Residue replacements in a minibinder against a probable nicotinate-nucleotide adenylyltransferase

The target was a probable nicotinate-nucleotide adenylyltransferase from unclassified Elusimicrobiota.

Target sequence: MRIGIFGGSFDPVHCGHIHLAERMLKAHSLARVYFVPVKRSPFKSSSPLASAKDRLAMLNLALAGHPAFMVSSCELQRPAPSYTAHTVRFFRQKFPGAELCLMMGKDALRQFGKWKNSDFIRKECRLISIPRIGGISSSKIRARLASGRALPKKNLPGTVERYALKRKIY

Starting binder sequence: MEELKKKNFKSEEEFEDYKNRKRQEFNALLIKLALDEDISEEELEEKAKKLFNEFKDFIGYKGDNLGYFEEKFKELLELRKEMK

The structures and binding effects described here, however plausible, were computed and not measured.

In terms of predicted binding, replacing the binder's Leu35 with Asn, Glu37 with Ile and Glu82 with Pro made it far inferior to the baseline, initially the starting design. No reliable complex emerged. Leu35, in the second helix, had rested on the target's Leu61 and Tyr163. Glu37, in a loop, had paired with target Lys166, and Glu82, in the fourth helix, with target Lys53 and Arg167. Lost hydrophobic contact, lost charges or a helix-disrupting proline could each have contributed.

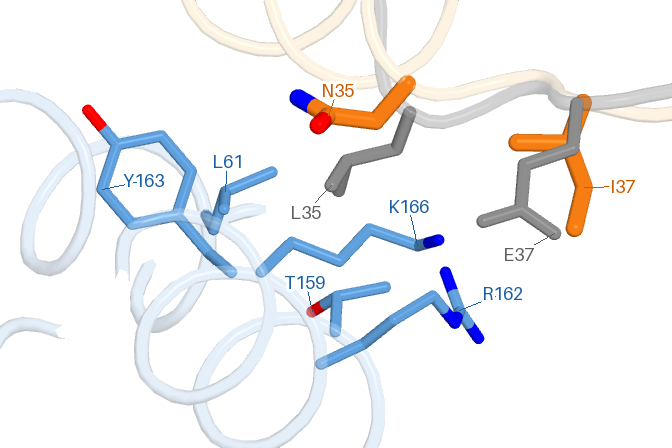
Glu37 to Ile and Leu35 to Asn, overlaid on the baseline pose near target Leu61, Tyr163 and Lys166, with old side chains gray, new ones orange and target residues blue. Throughout, dashed lines are the polar contacts of just the one model drawn; the text follows the consensus of the predictions, so the two can differ.

With Gln24 to Glu and Ile31 to Thr, the design likely ranked far below the baseline as a binder. Its placement was uncertain. Within the second helix, Gln24 had hydrogen-bonded to the backbone of target Phe69 and Val71, while Ile31 had lain against target Ala57, Leu61 and Tyr163. Glutamate lacks glutamine's hydrogen-bond donor, and threonine presumably suited the nonpolar patch poorly.

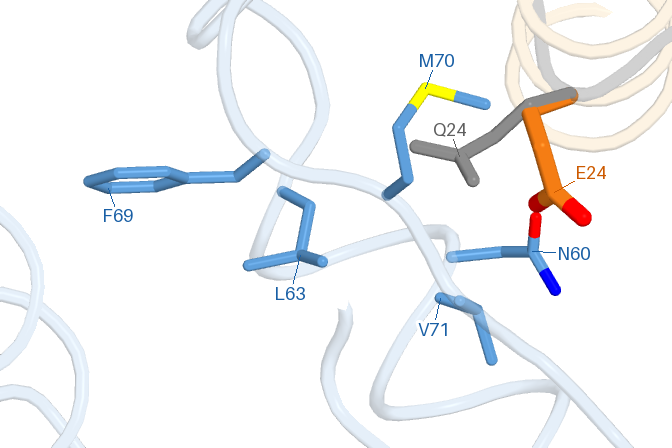
Gln24 to Glu, overlaid on the baseline pose near target Phe69, Met70 and Val71.

Glu25 to Val, Lys62 to Ile and Met83 to Phe registered as roughly neutral for predicted affinity, and the baseline stayed. Positions 25 and 62 made no lasting target contact before or after. Phe83, in the fourth helix, met target Tyr163, Lys166 and Arg167 as methionine had, suggesting room for either large hydrophobic residue.

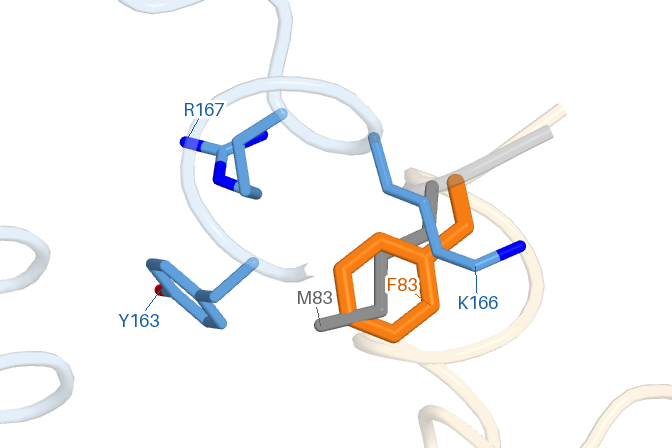
Met83 to Phe beside target Tyr163, Lys166 and Arg167.

For modelled binding, Gln24 to Glu and Glu82 to Arg left the design far inferior to the baseline. It could not be positioned reliably. Besides giving up the amide that bonded to the target's backbone, it put a positive charge where target Lys53 and Arg167 had found an acidic partner, plausibly causing repulsion.

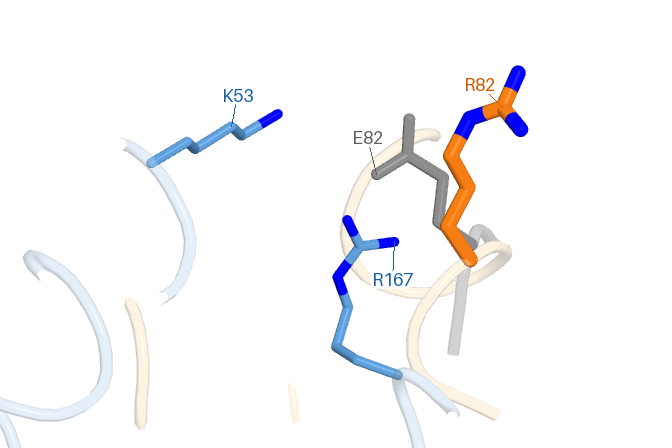
Glu82 to Arg, overlaid on the baseline pose near target Lys53 and Arg167.

With Glu13 to Ala and Met83 to Glu, predicted binding fell below the baseline. Glu13, early in the second helix, had lain along the target loop at Phe95 to Gly97 and bonded to the backbone of Gly97 and Ala98; alanine only grazed target Met1 and Phe95. Glu83 traded methionine's broad packing for a salt bridge to target Arg167, which Glu82 lost. The added acid apparently just displaced an existing partner.

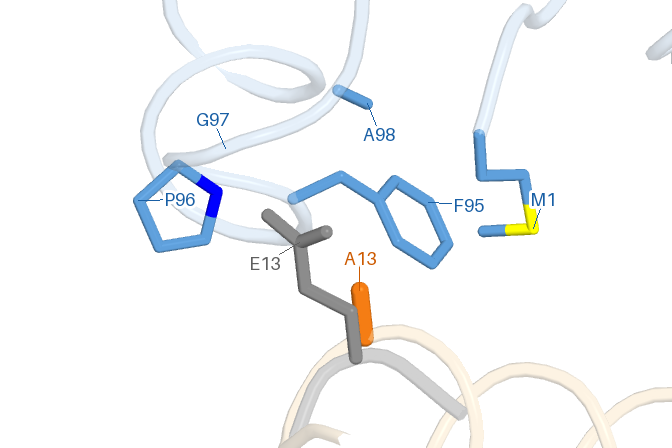
Glu13 to Ala beside target Met1, Phe95, Gly97 and Ala98.

Asp17 to Ser, Gln24 to Ala and Glu37 to Tyr signalled a large loss of predicted affinity. No dependable pose remained. The replacements removed the acids that had paired with target Arg32 and Lys166, along with the amide at 24. Every design lacking Gln24 fared this badly, suggesting an anchor, although it was never replaced alone.

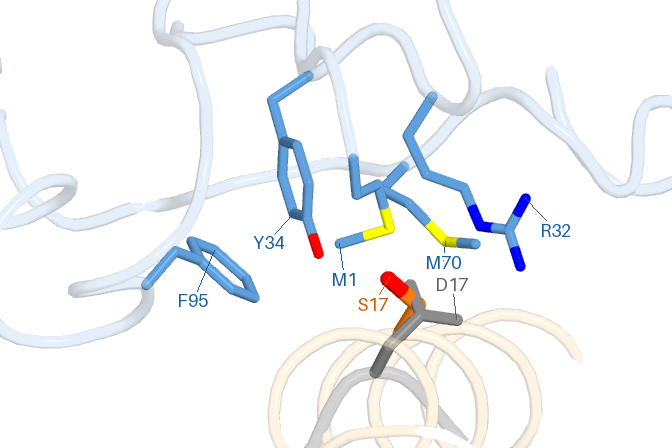
Asp17 to Ser with target Met1, Arg32 and Tyr34.

In computed binding, Asn27 to Ile, Ile31 to Val and Glu37 to Asp made the design far inferior to the baseline. The model could not settle on an interface. Asn27 had only brushed target Asn60, and the other replacements each removed just one carbon. Reach may therefore have mattered, toward the target's Leu61 patch or its Lys166.

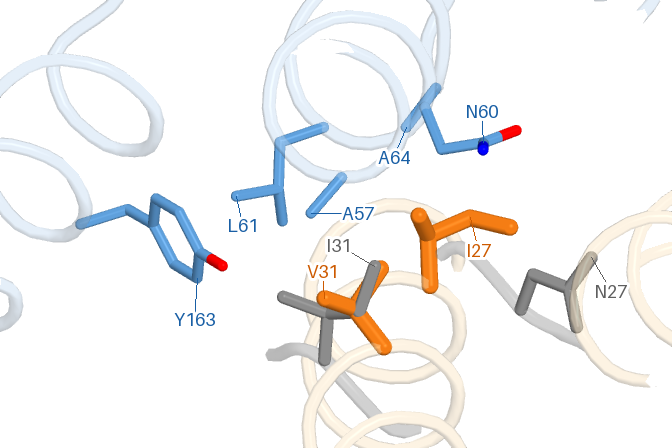
Ile31 to Val and Asn27 to Ile with target Ala57, Asn60, Leu61 and Tyr163.

With Glu13 to Asp and Leu35 to Gln, the design was expected to bind less well than the baseline. Asp13 kept the backbone hydrogen bonds but no longer touched target Pro96. Gln35 merely skimmed target Leu61 and Tyr163, and the binder's Met83 lost target Lys166 and Arg167. A polar amide seemed a poor match for leucine's hydrophobic site.

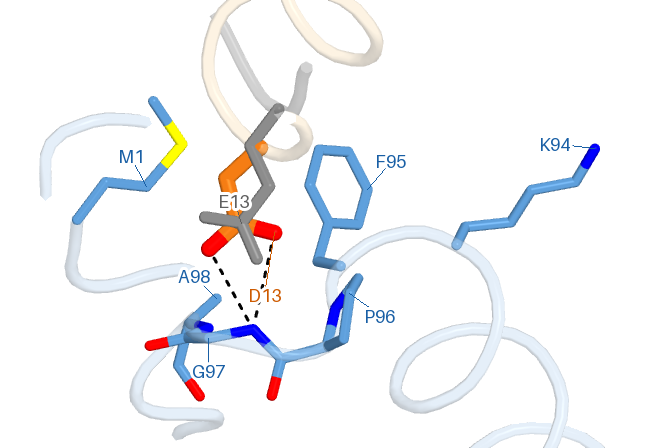
Glu13 to Asp beside target Phe95, Pro96, Gly97 and Ala98.

Glu13 to Leu, Asn27 to Gln and Leu35 to Asp pointed to a steep drop in predicted affinity. No trustworthy complex was obtained. Leucine could not supply Glu13's side-chain hydrogen bonds, and Asp35 would have brought a charge to target Leu61 and Tyr163. The latter fitted the poor showing of other polar residues there.

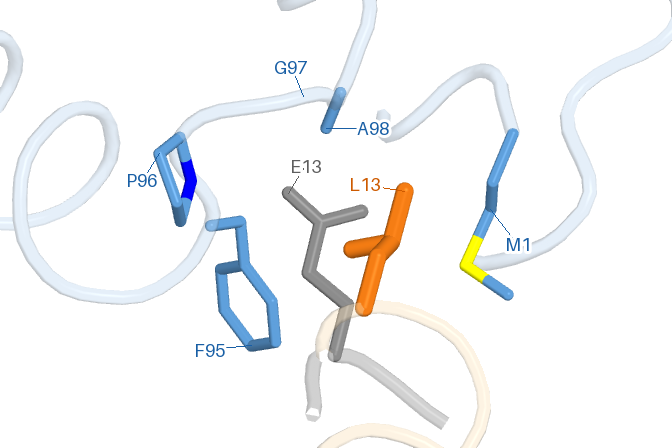
Glu13 to Leu with target Phe95, Gly97 and Ala98.

In predicted binding, Glu13 to Phe and Lys32 to Phe left the design on par with the baseline, which was retained. Phe13 exchanged the loop hydrogen bonds for packing against target Met1, Ile3 and Phe95, perhaps an even trade. At position 32, in the second helix, contact moved from target Leu61 to Thr159.

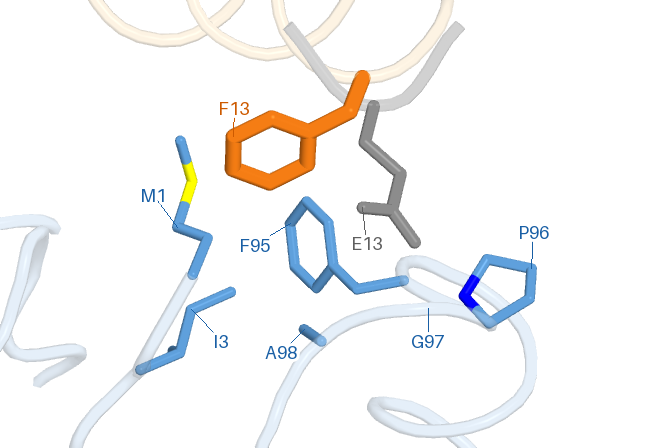
Glu13 to Phe beside target Met1, Ile3 and Phe95.

With Asn20 to Met, Asn27 to Ser and Met83 to Glu, the design ranked below the baseline in modelled binding. Met20, in the second helix, settled onto target Met70 and Lys94, which asparagine had only grazed, and Ser27 still brushed target Asn60. Glu83 held no steady contact, and the binder's Glu13 and Leu35 lost some of theirs. These losses probably outweighed the new packing.

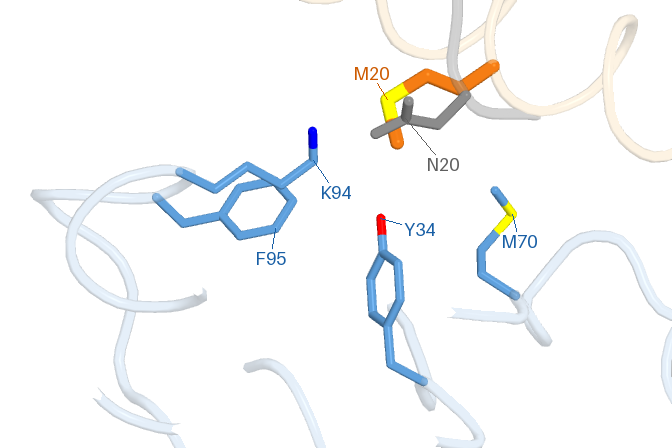
Asn20 to Met beside target Tyr34, Met70, Lys94 and Phe95.

Asp17 to Glu, Glu37 to Arg and Glu82 to Tyr indicated a loss of predicted affinity. Glu17 kept the salt bridge to target Arg32, but Arg37 faced a like charge in target Lys166. Tyr82 packed against target Lys53 and Arg167 and hydrogen-bonded to Asp54 and Arg167, at the cost of its salt bridges. This basic surface appeared to prefer acids.

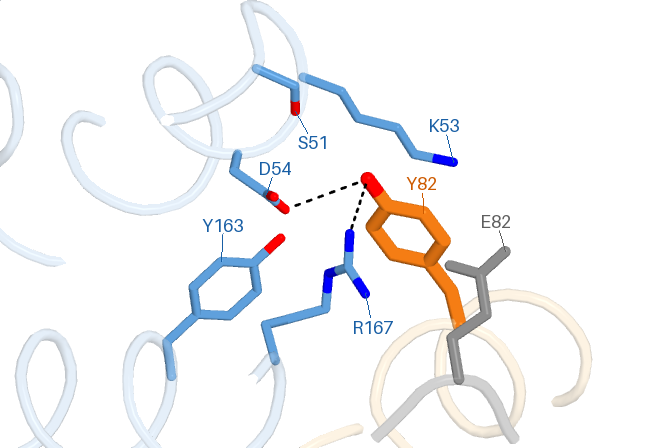
Glu82 to Tyr beside target Lys53, Asp54 and Arg167.

In terms of predicted binding, Glu25 to Asp and Leu35 to Met made the design superior to the baseline. Position 25 stayed clear of the target. Met35 preserved the contacts with target Leu61 and Tyr163 and extended to Arg162 and Lys166, plausibly through its longer, flexible chain. Meanwhile the binder's Arg21 left the like-charged target Arg32, bonded to the backbone of His66 and Phe69, and packed against Pro67. Neither replacement was tested alone, and both were carried into the new baseline.

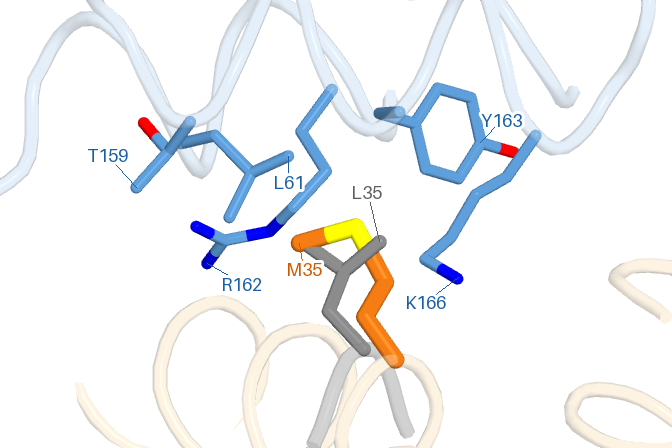
Leu35 to Met beside target Leu61, Arg162, Tyr163 and Lys166.

With Leu4 to Lys and Lys32 to Glu, the design stood alongside the baseline in expected binding and was not adopted. Position 4, in the first helix, remained outside the interface. Glu32 still lay against target Leu61 and added Thr159, suggesting that charge mattered little there.

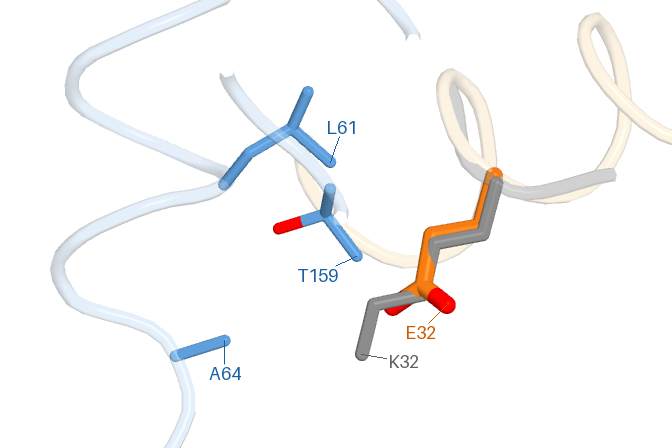
Lys32 to Glu beside target Leu61, Ala64 and Thr159.

Asn27 to Asp and Glu37 to Leu implied little change in predicted affinity, so the baseline stood. Asp27 loosened its contact with target Asn60, and Leu37 only brushed target Lys166. That salt bridge thus seemed dispensable here, making position 37 a less convincing explanation for the earlier losses.

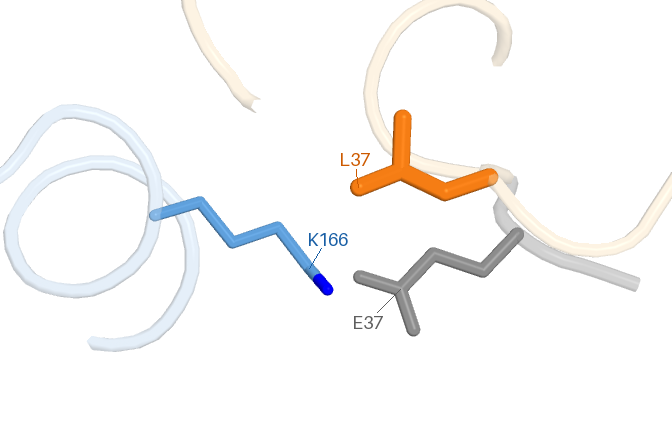
Glu37 to Leu beside target Lys166.

For computed binding, Met35 to Phe and Glu82 to Arg made the design far inferior to the baseline. Phe35 retained target Leu61 and Tyr163 but lost Arg162 and Lys166. Arg82 gave up the salt bridge to target Lys53 and sat against the like-charged Arg167, while the binder's Arg21 lost its backbone bonds. A rigid ring and charge repulsion may both have contributed.

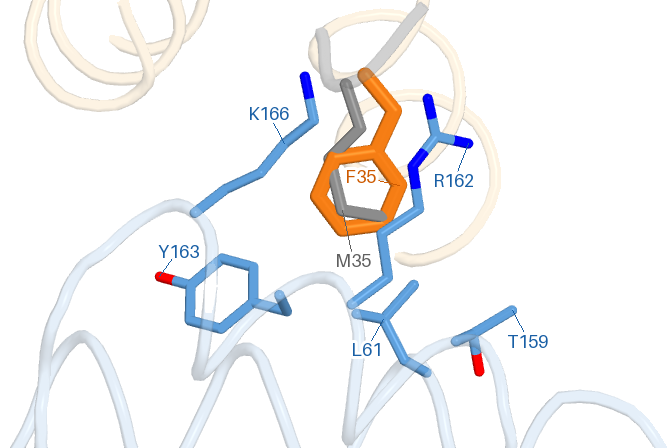
Met35 to Phe beside target Leu61, Arg162, Tyr163 and Lys166.

With Lys6 to Arg, Asp17 to Glu and Phe58 to Gln, the design rose above the baseline in predicted binding, and all three were kept. Positions 6 and 58, in the first and third helices, had no steady target contact. The longer Glu17 left target Arg32, hydrogen-bonded to Tyr34, paired with Lys94 and packed against Phe95, while the binder's Glu13 lost some loop contacts. The new network may have helped, but Glu17 had also appeared in a poorer design, so any benefit depended on context.

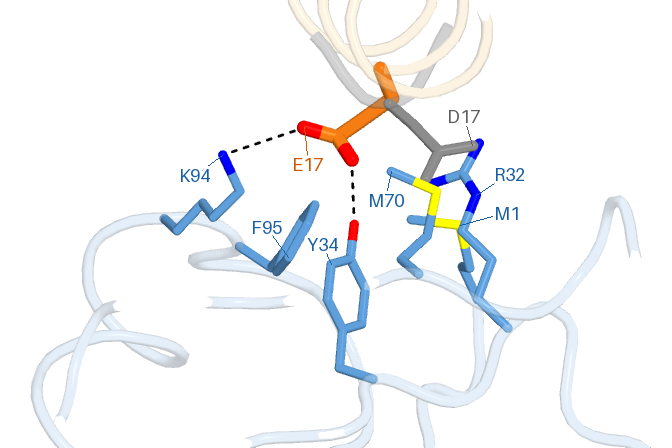
Asp17 to Glu beside target Arg32, Tyr34, Lys94 and Phe95.

This design was the best overall, with a confidently modelled interface and far better predicted binding than the start. It carried Arg6, Glu17, Asp25, Met35 and Gln58.

Final binder sequence: MEELKRKNFKSEEEFEEYKNRKRQDFNALLIKLAMDEDISEEELEEKAKKLFNEFKDQIGYKGDNLGYFEEKFKELLELRKEMK

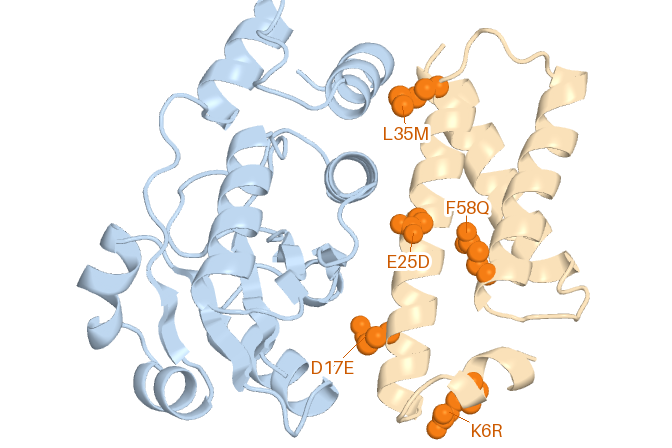
The final complex, with the target pale blue, the binder pale orange and side chains differing from the start as orange spheres.

The predictions favored a second helix with hydrophobic Ile31 and flexible Met35 covering target Leu61 and Tyr163, and with Arg21 and Gln24 hydrogen-bonding to the target backbone between His66 and Val71. They favored an acid at 17, in the best design a glutamate reaching target Tyr34 and Lys94. On the fourth helix, they favored Glu82 facing target Lys53 and Arg167, beside a large hydrophobic residue at 83. Position 32 was permissive, and 13 and 37 accepted certain hydrophobic replacements. Although replacements always came in groups, the predictions argued against losing the amide at 24, shrinking 31, placing polar residues or phenylalanine at 35, putting an acid at 83, or presenting arginine to the target's basic surface from 37 or 82.